The target was a transcriptional regulator of the Crp/Fnr family. Its binding site comprised a helix and the loop following it, together with parts of the N-terminal segment and the C-terminal region.

Target sequence: MTHTASPRSTGSEPQRPWPRGTLLAKLPPASRTRLMELGSQRVYEHGEVLLYEQERSTHVVLLLGGFAKVTSNLGDGRVALLGIRMAGDTVGEMAALDGSPRAATVTACGRLLVRTIPREEFIALLRDLPDVNINVSGVISRRLRWANRRRVDFYGYPTRVRLARILVDLAATYGHAADEGIVFDIELTQDELGAMAGADADTAGRELRKLKSDGLIGTGYRRTAILDLKALRAMARLADGGHAG

Starting nanobody (VHH) sequence: QVQLVESGGGLVQPGGSLRLSCAASGFTFEDFYGAIIGWFRQAPGQGLEAVAAINPNSGHIYYADSVKGRFTISRDNSKNTLYLQMNSLRAEDTAVYYCAALGYDDEDDDDLYDYWGQGTLVTVSS

Folding the sequences together gives this model.
Amino acid sequence: MTHTASPRSTGSEPQRPWPRGTLLAKLPPASRTRLMELGSQRVYEHGEVLLYEQERSTHVVLLLGGFAKVTSNLGDGRVALLGIRMAGDTVGEMAALDGSPRAATVTACGRLLVRTIPREEFIALLRDLPDVNINVSGVISRRLRWANRRRVDFYGYPTRVRLARILVDLAATYGHAADEGIVFDIELTQDELGAMAGADADTAGRELRKLKSDGLIGTGYRRTAILDLKALRAMARLADGGHAG
Amino acid sequence: QVQLVESGGGLVQPGGSLRLSCAASGFTFEDFYGAIIGWFRQAPGQGLEAVAAINPNSGHIYYADSVKGRFTISRDNSKNTLYLQMNSLRAEDTAVYYCAALGYDDEDDDDLYDYWGQGTLVTVSS
């Protein structure tokens, strides 16, 4: 029963305030309120850039609704997808923390509601509320671990397997169930997925086309679908050894 | 030591009801985050189909069109158990039903969790 006094067997689960695993979800309520009062609200439309790589701005952006892509230029005009960010998390906090230029470009994926927080306000909050500081550190740690898994996969698996592992990981993190399978409402280009997997565009494109033609994945208007999770998981060589026995 | 154990399957007549349970150990549903906590099924000779699922991040609940209005997914965090109440059962609901969790545990951000139970057979037959 999700409600202590209501009918126990017939209700839908209540919507949670913030996705679990995000900064806002992990913060104690008082700290969450303090963070959400900082700065000013803004809306970005699909494709608008929040932060440009190498820009010297230092403000922090707290995501309140929608998704953002984190990308970097490869020096030849191609774009590498470094990660996805969702409502409940921050972007741009590293420049606020260490003063360096922006490490990556951040772009809205669909309509994106945010709060833009001046560096000074953000840093003051971190000093005043150690819980916020600890949890921001946790977000950075999680992002580093995700990046390390991609690096390790590069040495351990062929391109098709690396792409499958990335797709399963993205579905596990950002997806939801739908009629066609598991869907995440983020359009990912072949170049982005290829660069994330450490593969050249031709190889990545070929392998992705095979996954699509084999019915394992699909793409549509600003969404990616895992059409056959069992088959994709098997291709990803995800071991069952750390799971239930 | 993550484990998902389904129970509550069996033989039932058309129009009957069953309640499936999925007990979790090695993690808690309350702390689980990611895309899916839910029920999938596989009928003989068919592919795997999502039946009902909770997105633990958003709280959104999904039901397949074929079961909407008849099946109800829920969970009890105090018992660390996921349920599927199946009413007005039909022959086409005959399948092995699997409990699954896809996502991450808060305490172990290093690992993707893609956990499946062993399945419980539901047979709807006269």

Binding was never measured; every structure and outcome here was computed by a predictive model. Residues are numbered sequentially along each chain, not by an antibody scheme.

In the starting model, the nanobody's CDR1 lay against target Arg20 and Ala172, CDR2 reached from target Glu13 to Asp179, and CDR3 met target Asp169, Ala172 and Arg233. Each variant was built from, and compared with, the incumbent, the best design up to that point.

## Variant 1: G34S and P56S

Binder Gly34 in CDR1 grazed target Ala172, and Pro56 in CDR2 grazed target Arg16. With serine at both positions, the variant ranked worse and could not be placed reliably on the target. Glycine and proline both shape the backbone, so either replacement may have disturbed a loop.

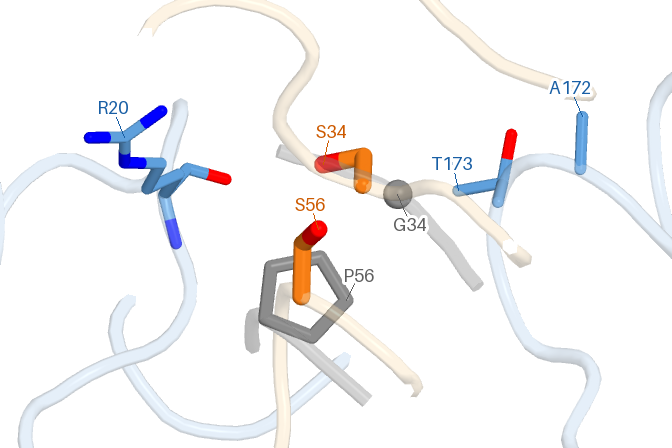
G34S and P56S near target Arg20, Ala172 and Thr173, with old side chains gray, new ones orange and target residues blue. These views use one predicted model apiece and draw its polar contacts as dashes; the text counts only contacts that most of the models share.

## Variant 2: I61T

Ile61 in CDR2 rested against target Ser12 and Glu13. The threonine variant was predicted to bind more weakly. Its position on the target was uncertain, but a smaller, more polar side chain plausibly offered less packing surface.

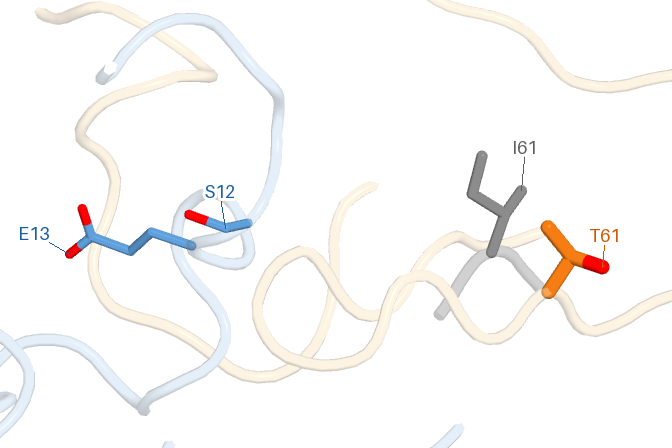
I61T beside target Ser12 and Glu13.

## Variant 3: L102F

Leu102 in CDR3 contacted target Ala172. With phenylalanine there, the design ranked far better and became the incumbent.

The ring reached target Val168, Ala171, Ala172, Ile182 and Leu229, probably filling a hydrophobic patch that leucine had only partly covered. The nanobody also shifted: its Phe32 and Asn57 gained backbone hydrogen bonds to target Arg20, while its Asp31 lost a salt bridge to that residue.

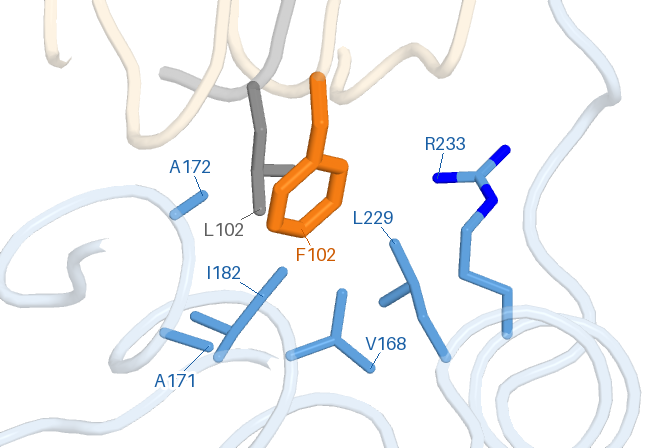
L102F among target Val168, Ala171, Ala172, Ile182 and Leu229.

## Variant 4: G34I and D114H

Binder Gly34 lay at the edge of target Ala172, while Asp114 in CDR3 formed a salt bridge with target Arg233. Replacing them with isoleucine and histidine gave a variant that ranked far worse. No dependable complex emerged, so crowding at position 34 and loss of charge at 114 both remained possible causes.

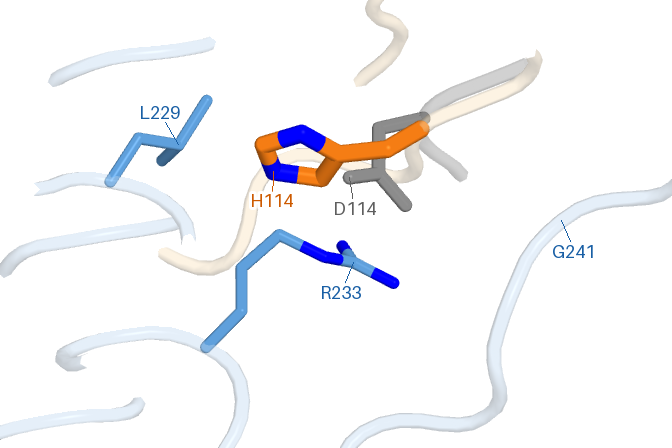
D114H laid onto the earlier design's pose, near target Leu229, Arg233 and Gly241.

## Variant 5: Y104L

Tyr104 in CDR3 formed a hydrogen bond with target Asp169. Predicted binding was far weaker with leucine, and the model settled on no clear arrangement. A leucine side chain cannot donate a hydrogen bond, which probably made it a poor neighbour for the carboxylate.

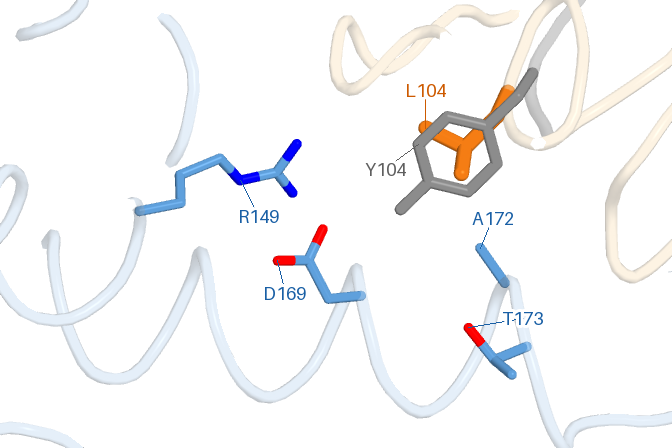
Y104L near target Arg149, Asp169, Ala172 and Thr173.

## Variant 6: Y113K and D114L

In CDR3, Tyr113 brushed target Arg233 and Gly241, and Asp114 paired with Arg233. The variant carrying lysine and leucine ranked better, and both replacements joined L102F in the incumbent.

Binder Lys113 made only glancing contact with target Arg233, whereas Leu114 lay against target Leu229 and Arg233. Nonpolar packing may have outweighed the lost salt bridge, although neither replacement was tested alone.

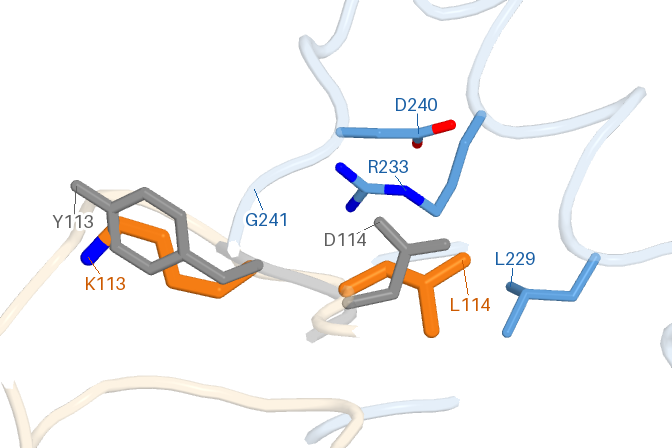
D114L and Y113K near target Leu229, Arg233, Asp240 and Gly241.

## Variant 7: S58L

Ser58 in CDR2 shared a backbone hydrogen bond with target Arg16. Leucine in its place ranked worse. It contacted target Pro19 instead, and neighbouring binder Asn57 lost its hold on target Arg20. The added packing apparently did not repay the lost backbone pairing.

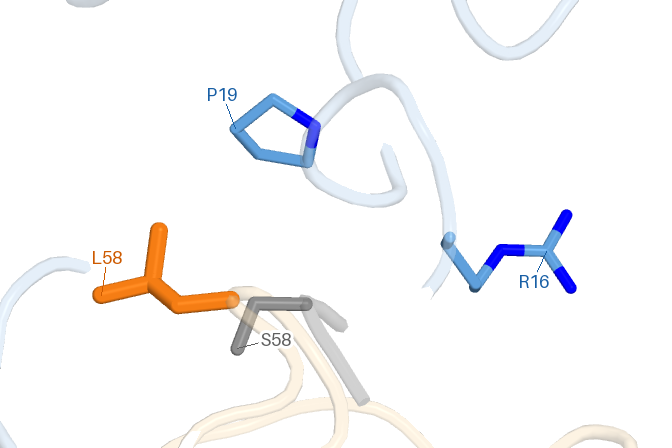
S58L beside target Arg16 and Pro19.

## Variant 8: I54H

Ile54 in CDR2 leaned on target Glu13. The histidine variant was predicted to bind far more weakly. His54 found no lasting partner, the nanobody moved, and binder Ser58 and Ile61 lost their contacts with target Arg16 and Glu13. The polar ring may have unsettled the seating of CDR2.

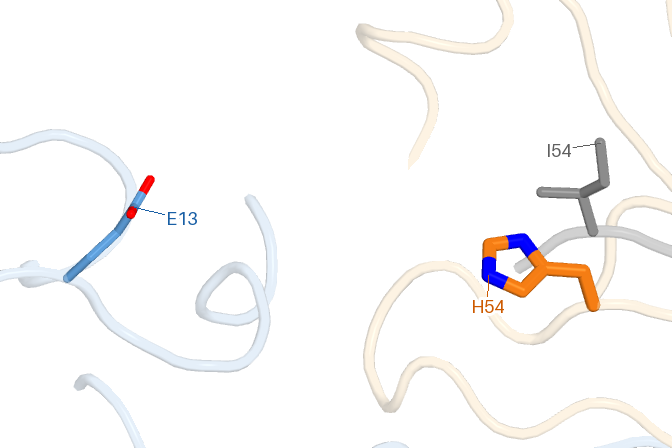
I54H beside target Glu13.

## Variant 9: P56Q

Pro56 in CDR2 made only light contact with target Arg16 and Arg20. With glutamine, the design ranked far worse and had no trustworthy placement. Such slight contacts did not explain the loss; proline's restriction of the loop backbone may have mattered more.

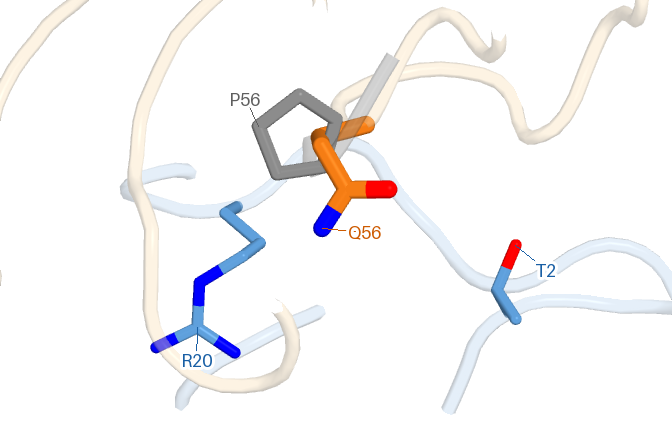
P56Q near target Thr2 and Arg20.

## Variant 10: S58G

This replacement removed the side chain of binder Ser58, whose backbone paired with target Arg16. The variant ranked far worse. In a shifted complex, Gly58 only skimmed target Gln15 and Arg16, and binder Phe32 and Asn57 lost their hydrogen bonds to target Arg20. Glycine may have left the loop too flexible to hold these pairings.

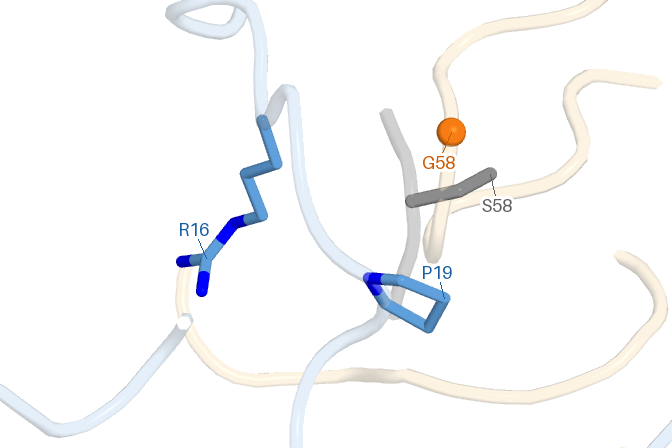
S58G beside target Arg16 and Pro19.

## Variant 11: N57T

Asn57 in CDR2 lay against target Arg20 and bonded to its backbone. Threonine made predicted binding far weaker. It kept both interactions and added contact with target Pro19, but binder Ser58 lost its bond to target Arg16. The β-branched side chain may have strained the loop, though the contacts hardly accounted for so large an effect.

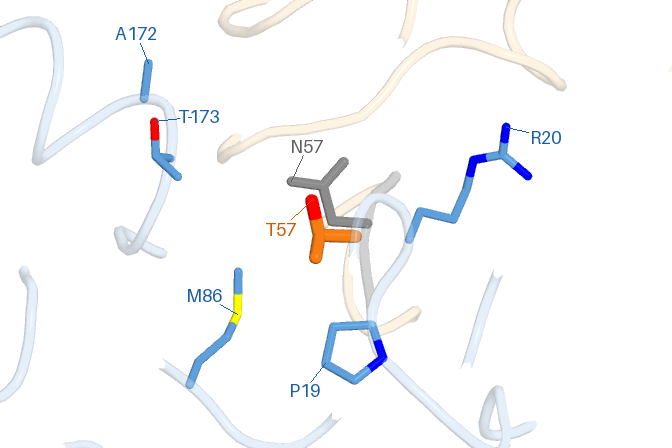
N57T near target Pro19, Arg20, Met86, Ala172 and Thr173.

## Variant 12: F102L and L114D

Binder Phe102 contacted target Ala171, Ala172, Ile182 and Leu229, and Leu114 contacted target Leu229 and Arg233. Returned to the starting residues at both positions, the design ranked far worse.

Leu102 reached only target Ala172, while Asp114 regained the salt bridge to target Arg233 and met Leu238. The ion pair apparently could not offset the combined loss of hydrophobic packing.

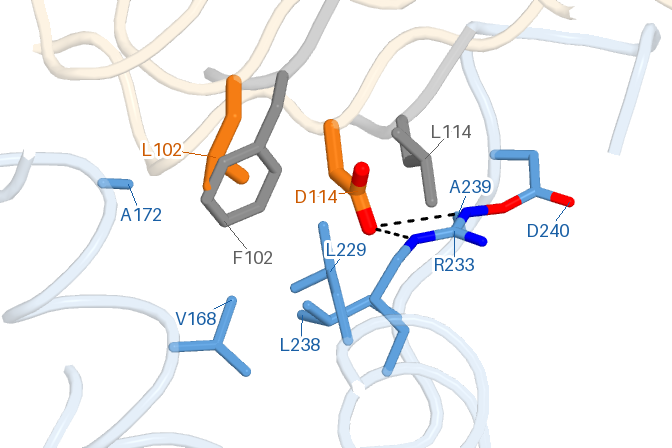
F102L and L114D near target Val168, Ala172, Leu229, Arg233 and Leu238.

## Variant 13: S58D

Binder Ser58, the backbone partner of target Arg16, was replaced with aspartate. The variant ranked worse. Asp58 met target Pro19 and formed no salt bridge with Arg16. The nanobody shifted, and its Ile54, Ile61 and framework Arg75 lost their interactions with target Glu13, suggesting that the loop accommodated aspartate at a cost to nearby contacts.

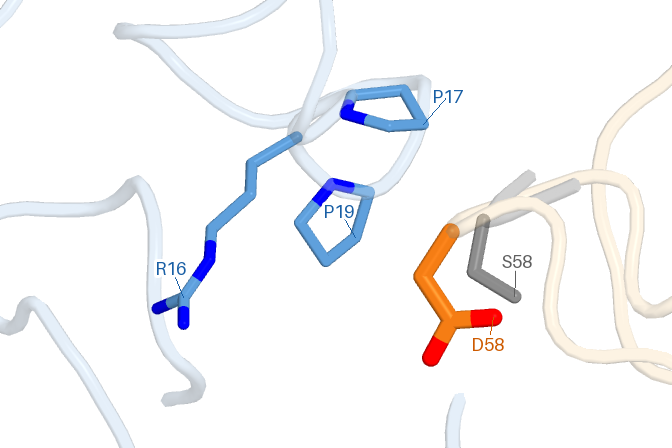
S58D near target Arg16, Pro17 and Pro19.

## Variant 14: F32L and I61L

Phe32 in CDR1 bonded through its backbone to target Arg20, and Ile61 in CDR2 touched target Glu13. With leucine at both, the nanobody was predicted to bind far more weakly. Leu32 kept the bond, but Leu61 made no persistent target contact. Isoleucine's shape may have mattered, or the Phe32 ring may have supported CDR1; the variant could not separate these effects.

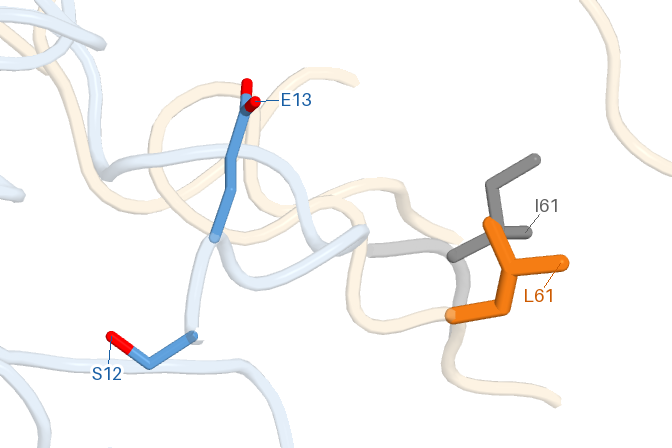
I61L beside target Ser12 and Glu13.

## Variant 15: D31S and S58I

Asp31 in CDR1 and Ser58 in CDR2 made backbone hydrogen bonds to target Arg20 and Arg16, respectively. Their replacement with serine and isoleucine ranked far worse.

Ser31 scarcely reached target Arg20, and binder Asn57 no longer lay against it. Ile58 kept its backbone bond and added contact with target Pro19. A looser hold on Arg20 was a possible cause, but neither replacement could be singled out.

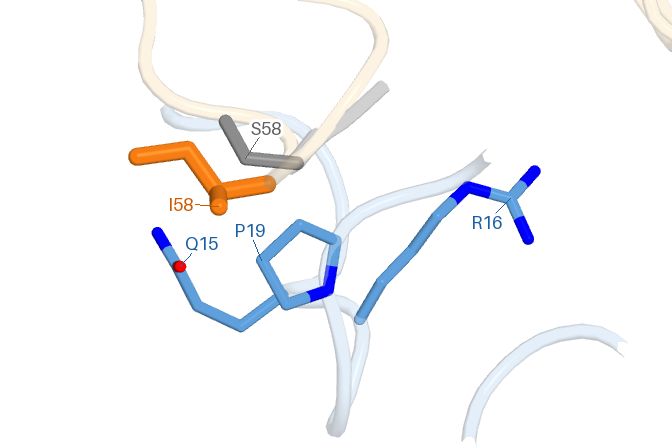
S58I near target Gln15, Arg16 and Pro19.

## Variant 16: L112P

Leu112 in CDR3 rested on target Val168. The proline variant was predicted to bind more tightly and became the incumbent.

Pro112 contacted target Val168 and Ala172, and its backbone formed a hydrogen bond with target Arg233. As the nanobody shifted, its Phe32 and Asn57 lost their bonds to target Arg20, and Asn57 engaged target Pro19 and the Thr173 backbone instead. Proline may have held CDR3 in a shape that suited the helix.

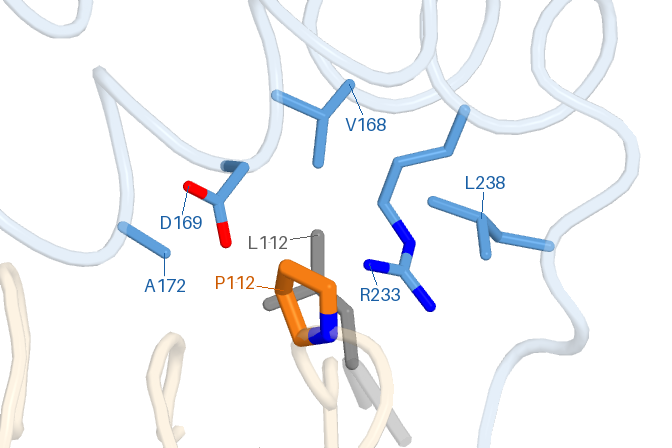
L112P among target Val168, Asp169, Ala172, Arg233 and Leu238.

## Variant 17: S58L

In the new incumbent, binder Ser58 only brushed target Arg16 and Pro17. Leucine now ranked about the same and was not retained. The complex shifted, leaving Leu58 in faint contact with target Met1 and Pro19. This replacement had ranked worse in variant 7, but the backbone pairings it disrupted then were already absent, probably leaving less to lose.

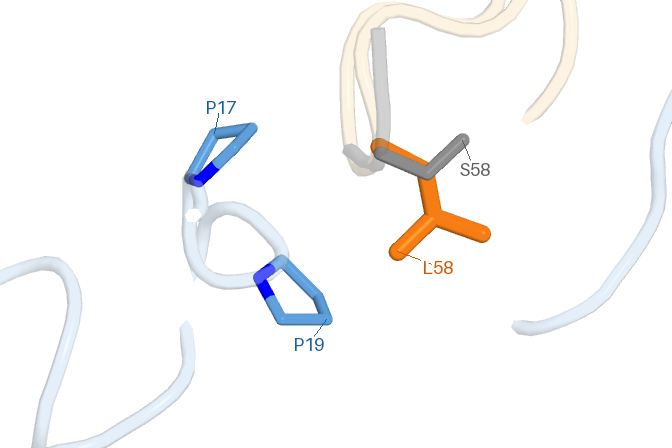
S58L beside target Pro17 and Pro19.

The best design overall was variant 16, which carried L102F, L112P, Y113K and D114L. It ranked far better than the start, and its interface was predicted with confidence.

Final sequence: QVQLVESGGGLVQPGGSLRLSCAASGFTFEDFYGAIIGWFRQAPGQGLEAVAAINPNSGHIYYADSVKGRFTISRDNSKNTLYLQMNSLRAEDTAVYYCAAFGYDDEDDDDPKLYWGQGTLVTVSS

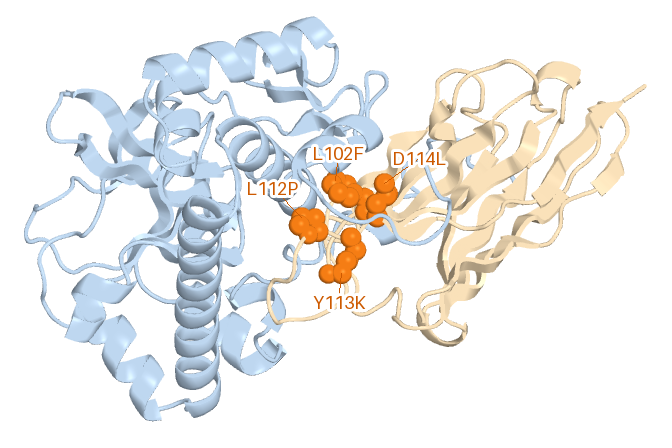
The final complex, with the target pale blue, the binder pale orange and side chains that differ from the start as orange spheres.

Against this target, the predictions favored a CDR3 that covered the hydrophobic surface around target Val168, Ala172, Ile182 and Leu229. The clearest gain came from an aromatic ring at binder position 102. Proline suited position 112, and leucine suited 114, at least alongside Lys113. Position 104 favored tyrosine, whose hydroxyl could bond to target Asp169 and Thr173. Binder Ala35, Ile36, Asn55 and Tyr62 held the stretch from target Ala172 to Ile182, but were never varied.

In CDR2, the predictions favored keeping isoleucine at 54 and 61, proline at 56, asparagine at 57 and serine at 58. These preferences were seen before L112P shifted the complex, and position 58 tolerated leucine afterward. The changes to avoid were shrinking the ring at 102 to leucine, removing the hydrogen-bonding side chain at 104, and putting polar residues in place of the isoleucines or proline of CDR2.